# Nanobody substitutions against a peptidase S24/S26A/S26B/S26C domain-containing protein

Sequence of the target, a peptidase S24/S26A/S26B/S26C domain-containing protein or one domain of it: MAFRTEWLRKEGLKPERLAVIRAKGDSMEPTISDNDIILLHMANGEAPRDGLHVIRMEGGLFVKRLQFSPLGDVKVVSDNPTYQSWEFTKEQRADLHVVGRVVWAGKKF

Starting nanobody, numbered sequentially along the chain: EVQLVESGGGLVQAGGSLRLSCAASGFTFSDYLMDWYRQAPGKQRVVVASIFNNGGSNYSNSVKGRFTISRDNAKNTVYLQMNSLKPEDTAVYYCAAASLADLSPNGLSYWGQGTQVTVSS

Computed backbone of the complex, before any changes:
């Protein structure tokens, strides 16, 4: 798709780093709903930034919002406010494994 | 039945190298993110490196530049080349797999039994 390729190039996205994944659960409601389709740009050594990410934990892969402070601390947020957020200091965030950035999501009806 | 079987651990002196292997069976290997985790004595298990089905890889800051994760999808095997080993690398190393098709806790996440790596000073 010529337009899809051009969008990827313009956004700095590499096709070989893209993955399509299905979301489960409600922890990111209303931003991402159960069964939504997520386009992930897989991490490759770059520092993570603010926004939606997929995180690797022992239970699998999870979608969370990362919020960085100027001092390098990070808050890991479920967009559904009934879920707790977690804060990691700059030193503790080395334990946070970011596998990629969510760059697109589509609703499944 | 799903199996992840690690091998290649052992005793090595600081500055040395080891290569870990993890043979996988019982699932479609190319649909999974593959990881190496480690658990030092008295510590929680933490991720060391991850590799996507297309070869893209990520490392913890503590091993970046010293460890290299790789995979061979034809052989259903993931590797960890560990160079410039330090005593703080002493741990049980676990191979792990997480489904790229399903992000939930009900998603398929599998673990090996672990292989001991001991780095003497």
């Amino acid at each position: 798709m010529a337009f899809r390729t051009e969008w990827l190039r313009k956004e700095g996205l590499k096709p070989e780093r893209l993955a399509v994944i299905r979301a489960k659960g409600d922890s990111m409601e209303p931003t991402i709903s159960d069964n939504d389709i997520i386009l992930l740009h897989m991490a490759n050594g770059e520092a993570p930034r603010d926004g939606l990410h997929v995180i690797r934990m022992e239970g699998g892969l999870f979608v969370k919002r990362l919020q960085f402070s100027p001092l390098g601390d990070v808050k890991v947020v479920s967009d559904n406010p009934t879920y707790q957020s977690w804060e990691f200091t700059k030193e503790q965030r080395a334990d946070l494994h970011v596998v990629g950035r969510v760059v697109w999501a589509g609703k499944k009806f | 039945e799903v199996q992840l079987v690690e091998s290649g651990g052992g005793l090595v002196q600081a500055g040395g190298s080891l290569r870990l292997s993890c043979a996988a069976s019982g699932f479609t290997f190319s649909d999974y993110l593959m990881d190496w985790y480690r658990q030092a004595p008295g510590k929680q298990r933490v991720v060391v490196a991850s590799i996507f089905n297309n070869g893209g890889s990520n490392y913890s800051n503590s091993v970046k530049g010293r460890f290299t994760i790789s995979r061979d999808n034809a052989k259903n095997t993931v590797y960890l080349q560990m160079n410039s080993l330090k005593p703080e690398d002493t741990a049980v190393y676990y191979c792990a797999a997480a489904s790229l098709a399903d992000l939930s806790p009900n998603g398929l996440s599998y673990w090996g039994q672990g292989t001991q790596v001991t780095v003497s000073s």

Every structure and binding outcome here is computed, and none comes from an experiment.

## The CDRs and the target's hydrophobic strands

F52W/L103Q/P105W, in CDR2 and CDR3, ranks far worse than the starting sequence. Originally, binder F52 lies against target L40, M42 and V99, binder L103 against target I21, V54 and L61, and binder P105 against target F62. The mutant has no reliable pose. Added bulk or lost hydrophobicity could be responsible.

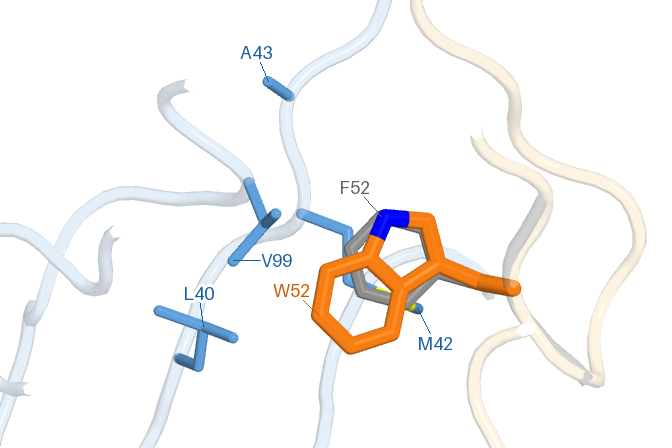
F52W overlaid on the earlier pose, with the old side chain gray, the new one orange, and target L40, M42, A43 and V99 blue. Only one of the repeated predictions is pictured each time, with dashes for its possible hydrogen bonds; the text goes by what most predictions agree on, which may be fewer bonds.

L33W/S109N is predicted to destabilize the complex strongly. In the parent sequence, L33 of CDR1 touches target L61, and S109 of CDR3 hydrogen-bonds to the backbone of target E58. Tryptophan may be too large here, but the mutant's placement is too uncertain to tell.

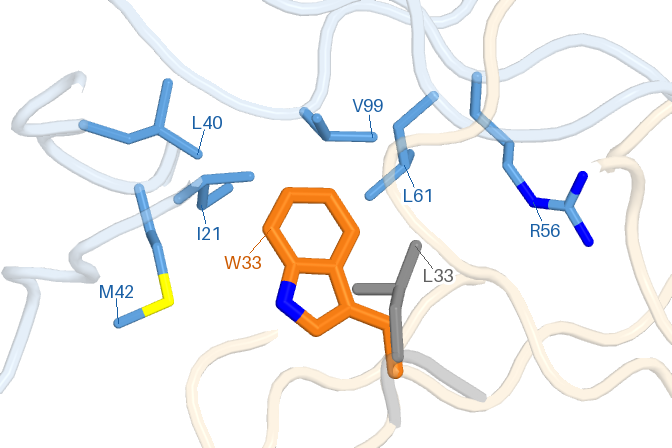
L33W overlaid on the earlier pose, among target I21, L40, M42, R56, L61 and V99.

With S99D alone, in CDR3, predicted affinity is far lower. The serine only grazes target L61, and the mutant yields no dependable pose, so contacts do not explain the loss.

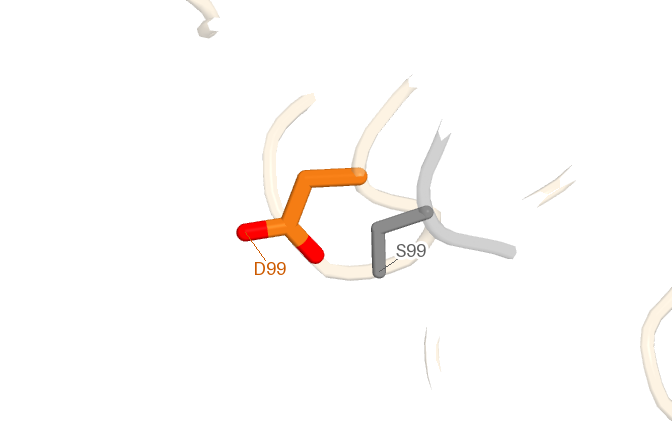
S99D, with no target residue near enough to draw.

F52L/N106D ranks better and becomes the parent sequence. Binder L52 keeps target M42 but trades target L40 and V99 for R17 and A19, while position 106 has no steady contact before or after. Elsewhere, the binder's S57 backbone bonds to target R17, binder N58 meets target M42, and binder S109 bonds to target R56. The smaller hydrophobic side chain may let CDR2 settle differently, although neither substitution is tested alone.

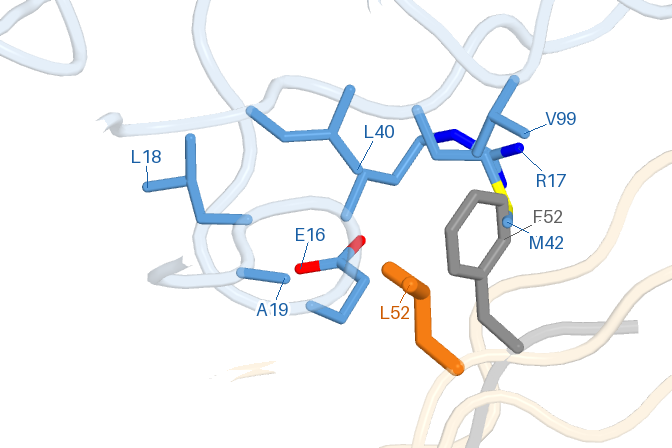
F52L beside target E16 to A19, L40, M42 and V99.

## CDR2 and CDR3 around target R17 and R56

D106E/S109L is predicted to be strongly deleterious. Binder D106 has no steady partner, whereas binder S109 hydrogen-bonds to target R56 and the target E58 backbone. A leucine side chain cannot make those bonds, a plausible cause, though the mutant offers no trustworthy pose to check.

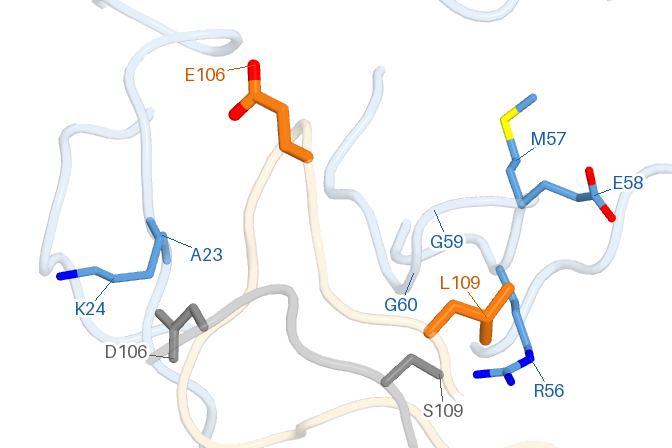
S109L and D106E with target A23, K24 and R56 to G60.

Predicted affinity also falls sharply for S57T/A98G. In the parent sequence, the S57 backbone bonds to target R17, and A98 of CDR3 rests against target R56 and L61. Glycine removes the methyl group and may loosen the loop, but the mutant's contacts cannot be assigned.

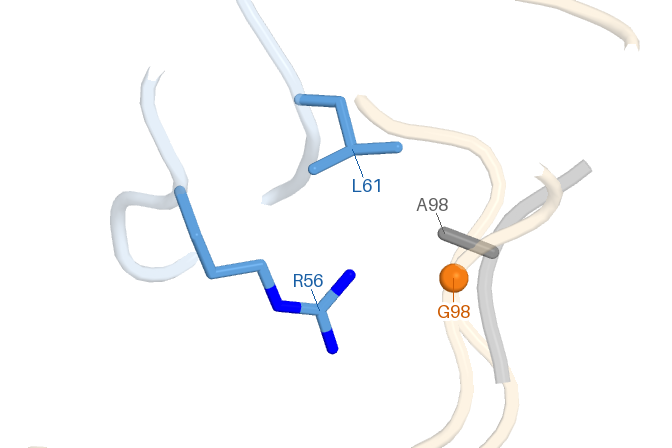
A98G next to target R56 and L61.

D35F/S57G/L103F, spanning all three CDRs, ranks far worse. It removes the carboxylate that pairs binder D35 with target R56, adds flexibility where the binder backbone meets target R17, and enlarges a leucine that now only brushes target R22. No convincing pose emerges, and any of these could contribute.

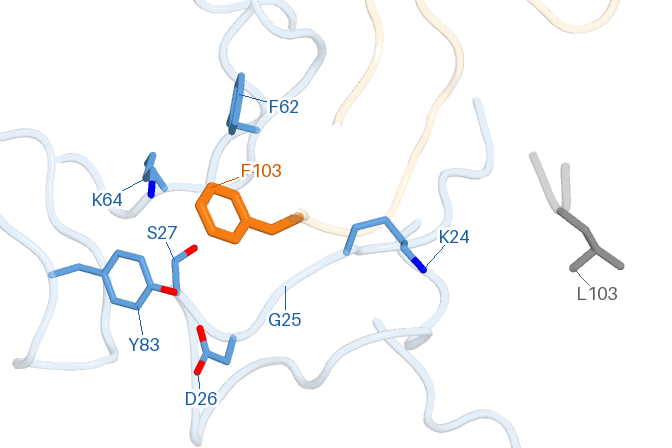
L103F overlaid on the earlier pose, near target K24 to S27, F62, K64 and Y83.

G56A/A101K/S109D is predicted to stabilize the complex and is carried forward. Binder A56 rests on target R17, which glycine hardly reached. Binder K101 gains a main-chain hydrogen bond with target R22, where alanine had no steady contact. Binder D109 replaces serine's hydrogen bond to target R56 with a salt bridge and bonds to the backbone of target G59 and G60, a setting well suited to a carboxylate. Binder L103 also gains main-chain bonds with target R22 and K24, while binder W111 loses its bond to target E58. The credit cannot be divided from this mutant alone.

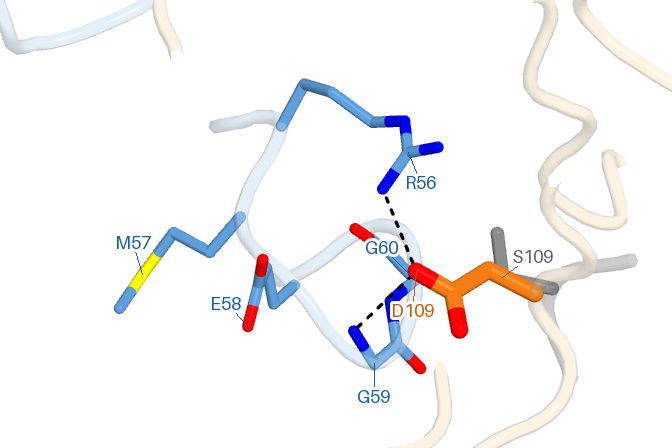
S109D against target R56 to G60.

L52D/S99M is predicted to destabilize the complex greatly. In the parent sequence, L52 contacts target M42, and binder S99 skims target L61. A charge beside methionine is probably unfavorable, but the pose is unresolved and the larger residue at 99 may also matter.

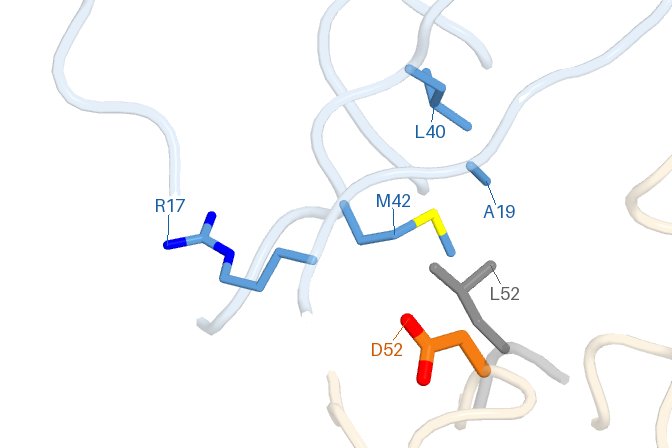
L52D near target R17, A19, L40 and M42.

For S57D, in CDR2, predicted affinity is higher, and this mutant becomes the parent sequence. Both residues make the same backbone hydrogen bond to target R17, so local contacts do not explain the gain, although attraction to the arginine may help. Farther away, binder S104 gains bonds to the backbone of target G59 and L61 and leans on target F62. The losses include binder L33's contact with target L61 and the salt bridge from binder R45 to target E58.

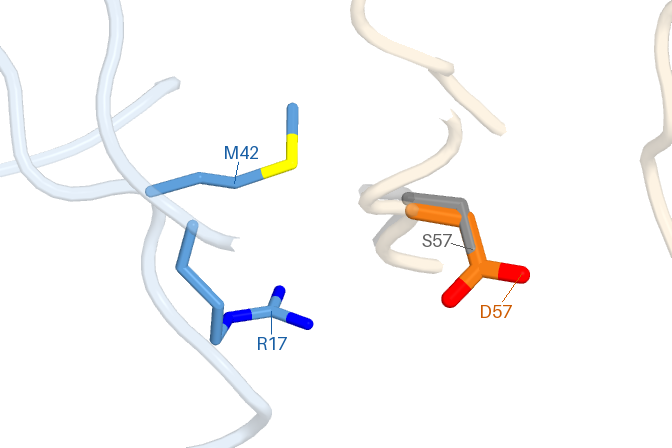
S57D with target R17 and M42.

## CDR3 along the target's R22 and L61 strands

N53D/S104W ranks worse. Binder position 53 has no steady contact in either form. Binder W104 lies against target K24 and gives up serine's contacts with target G59, L61 and F62, while binder L103 loses target A23 and V63. This suggests that the large ring displaces CDR3 from the strand.

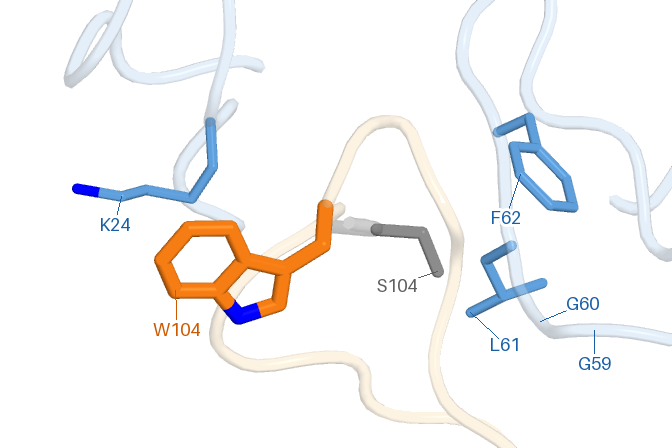
S104W with target K24 and G59 to F62.

S99D/L103I/D109S is predicted to be deleterious. Binder D99, like serine, scarcely reaches target L61. The β-branched binder I103 retains target I21 and L61 but loses target A23, V63 and the main-chain bond to R22. Binder S109 offers target R56 a hydrogen bond in place of the salt bridge. Each substitution could account for part of the decline.

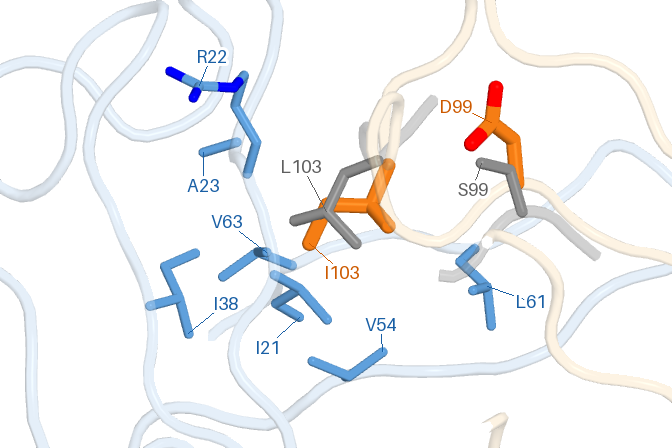
L103I and S99D with target I21 to A23, I38, V54, L61 and V63.

S99D by itself, now on the current parent sequence, lowers predicted affinity. Its contact with target L61 stays marginal, yet binder K101 and D102 lose their main-chain bond and salt bridge to target R22, and binder L103 leaves target A23. Position 99 therefore seems to act indirectly, through the shape of CDR3.

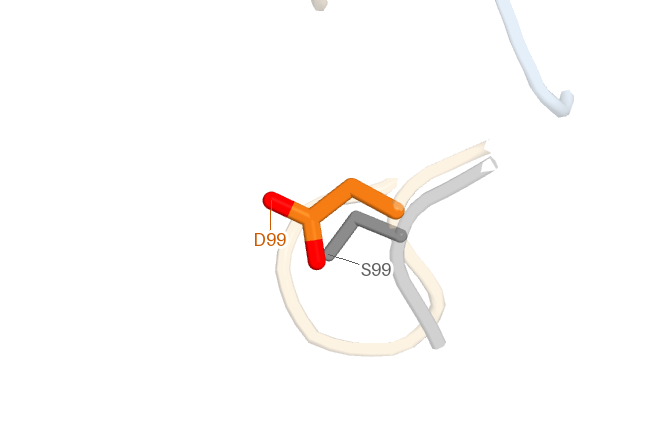
S99D in close-up, with no target residue in drawing range.

The single substitution D109Q is predicted to destabilize the complex. Glutamine hydrogen-bonds to target R56 and the target E58 backbone, but lacks aspartate's salt bridge and its hold on target G59 and G60. Binder K101 also loses its bond to target R22. Both the charge and the short reach of aspartate probably suit this site.

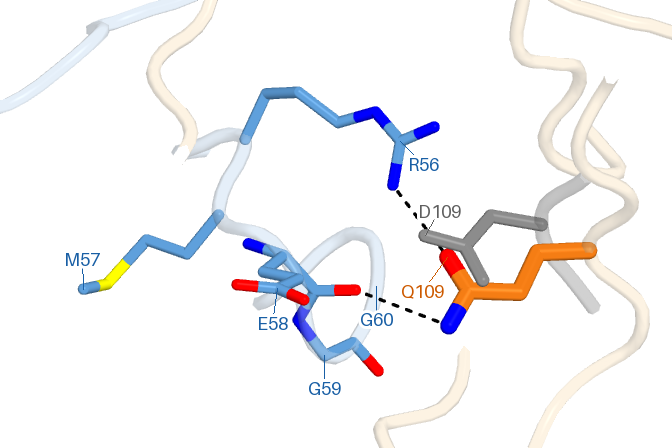
D109Q against target R56 to G60.

D57S/S99N ranks worse than the parent sequence. Binder residue 57 keeps its backbone bond to target R17, and binder residue 99 remains at the fringe of target L61. However, binder K101 and S104 lose their main-chain bonds with target R22 and L61. Reversing S57D probably contributes, so the effect of asparagine is uncertain.

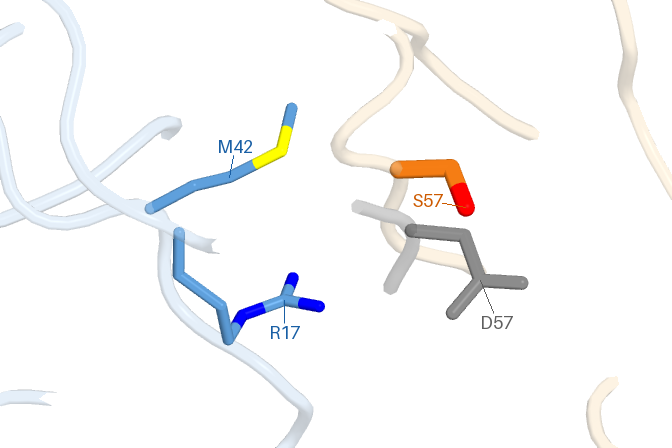
D57S with target R17 and M42.

L33F/A98E/S99M has far lower predicted affinity. In the parent sequence, L33 touches target V99, binder A98 fits against target R56, G60 and L61, and binder S99 makes little contact. All three side chains grow, so crowding is plausible, but the mutant cannot be placed with confidence.

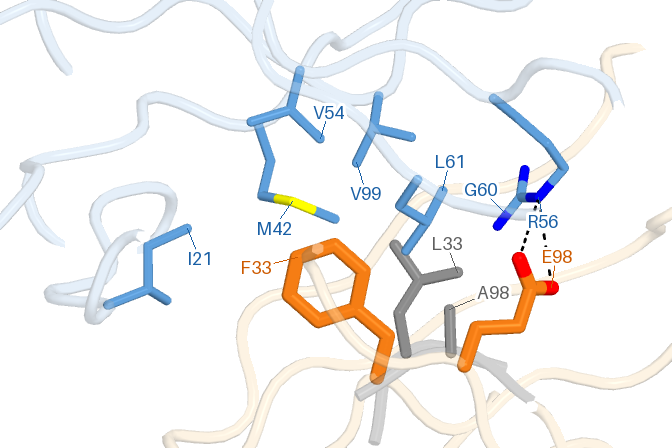
A98E and L33F among target I21, M42, V54, R56, G60, L61 and V99.

## The whole interface

The best design carries F52L/G56A/S57D/A101K/N106D/S109D. It ranks far better than the start, and its interface is predicted with confidence.

Final sequence: EVQLVESGGGLVQAGGSLRLSCAASGFTFSDYLMDWYRQAPGKQRVVVASILNNGADNYSNSVKGRFTISRDNAKNTVYLQMNSLKPEDTAVYYCAAASLKDLSPDGLDYWGQGTQVTVSS

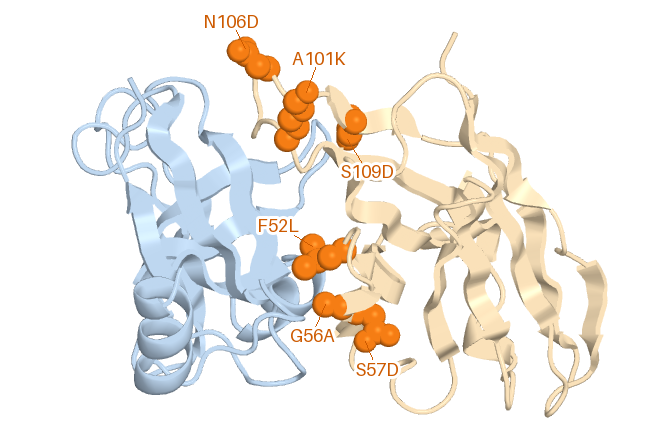
The final complex, with the target pale blue, the binder pale orange and side chains that differ from the start as orange spheres.

The predictions favor a binder that meets target R56 with short acidic side chains. Binder D35 and D109 both form salt bridges to it, and D109, which outranks glutamine in a direct comparison, also holds the backbone of target G59 and G60. In CDR3, they favor main-chain pairing of K101 and L103 with target R22, and of S104 with target L61. Leucine at binder position 103 covers target I21, A23, L61 and V63, while binder D102 and D106 pair with target R22 and K24.

In CDR2, the favored combination is a medium-sized hydrophobic residue at 52 against target A19 and M42, with alanine at 56 and aspartate at 57 beside target R17. Of these, only S57D is shown to improve the prediction on its own.

The predictions argue for keeping serine at binder position 99 despite its minimal contact: aspartate alone ranks worse, as do the combinations containing asparagine or methionine. Evidence from combined substitutions, which is less certain, also discourages aromatic residues at binder positions 33 and 35, tryptophan at 52, 104 or 105, aspartate at 52, leucine at 109, and replacing A98 or L103.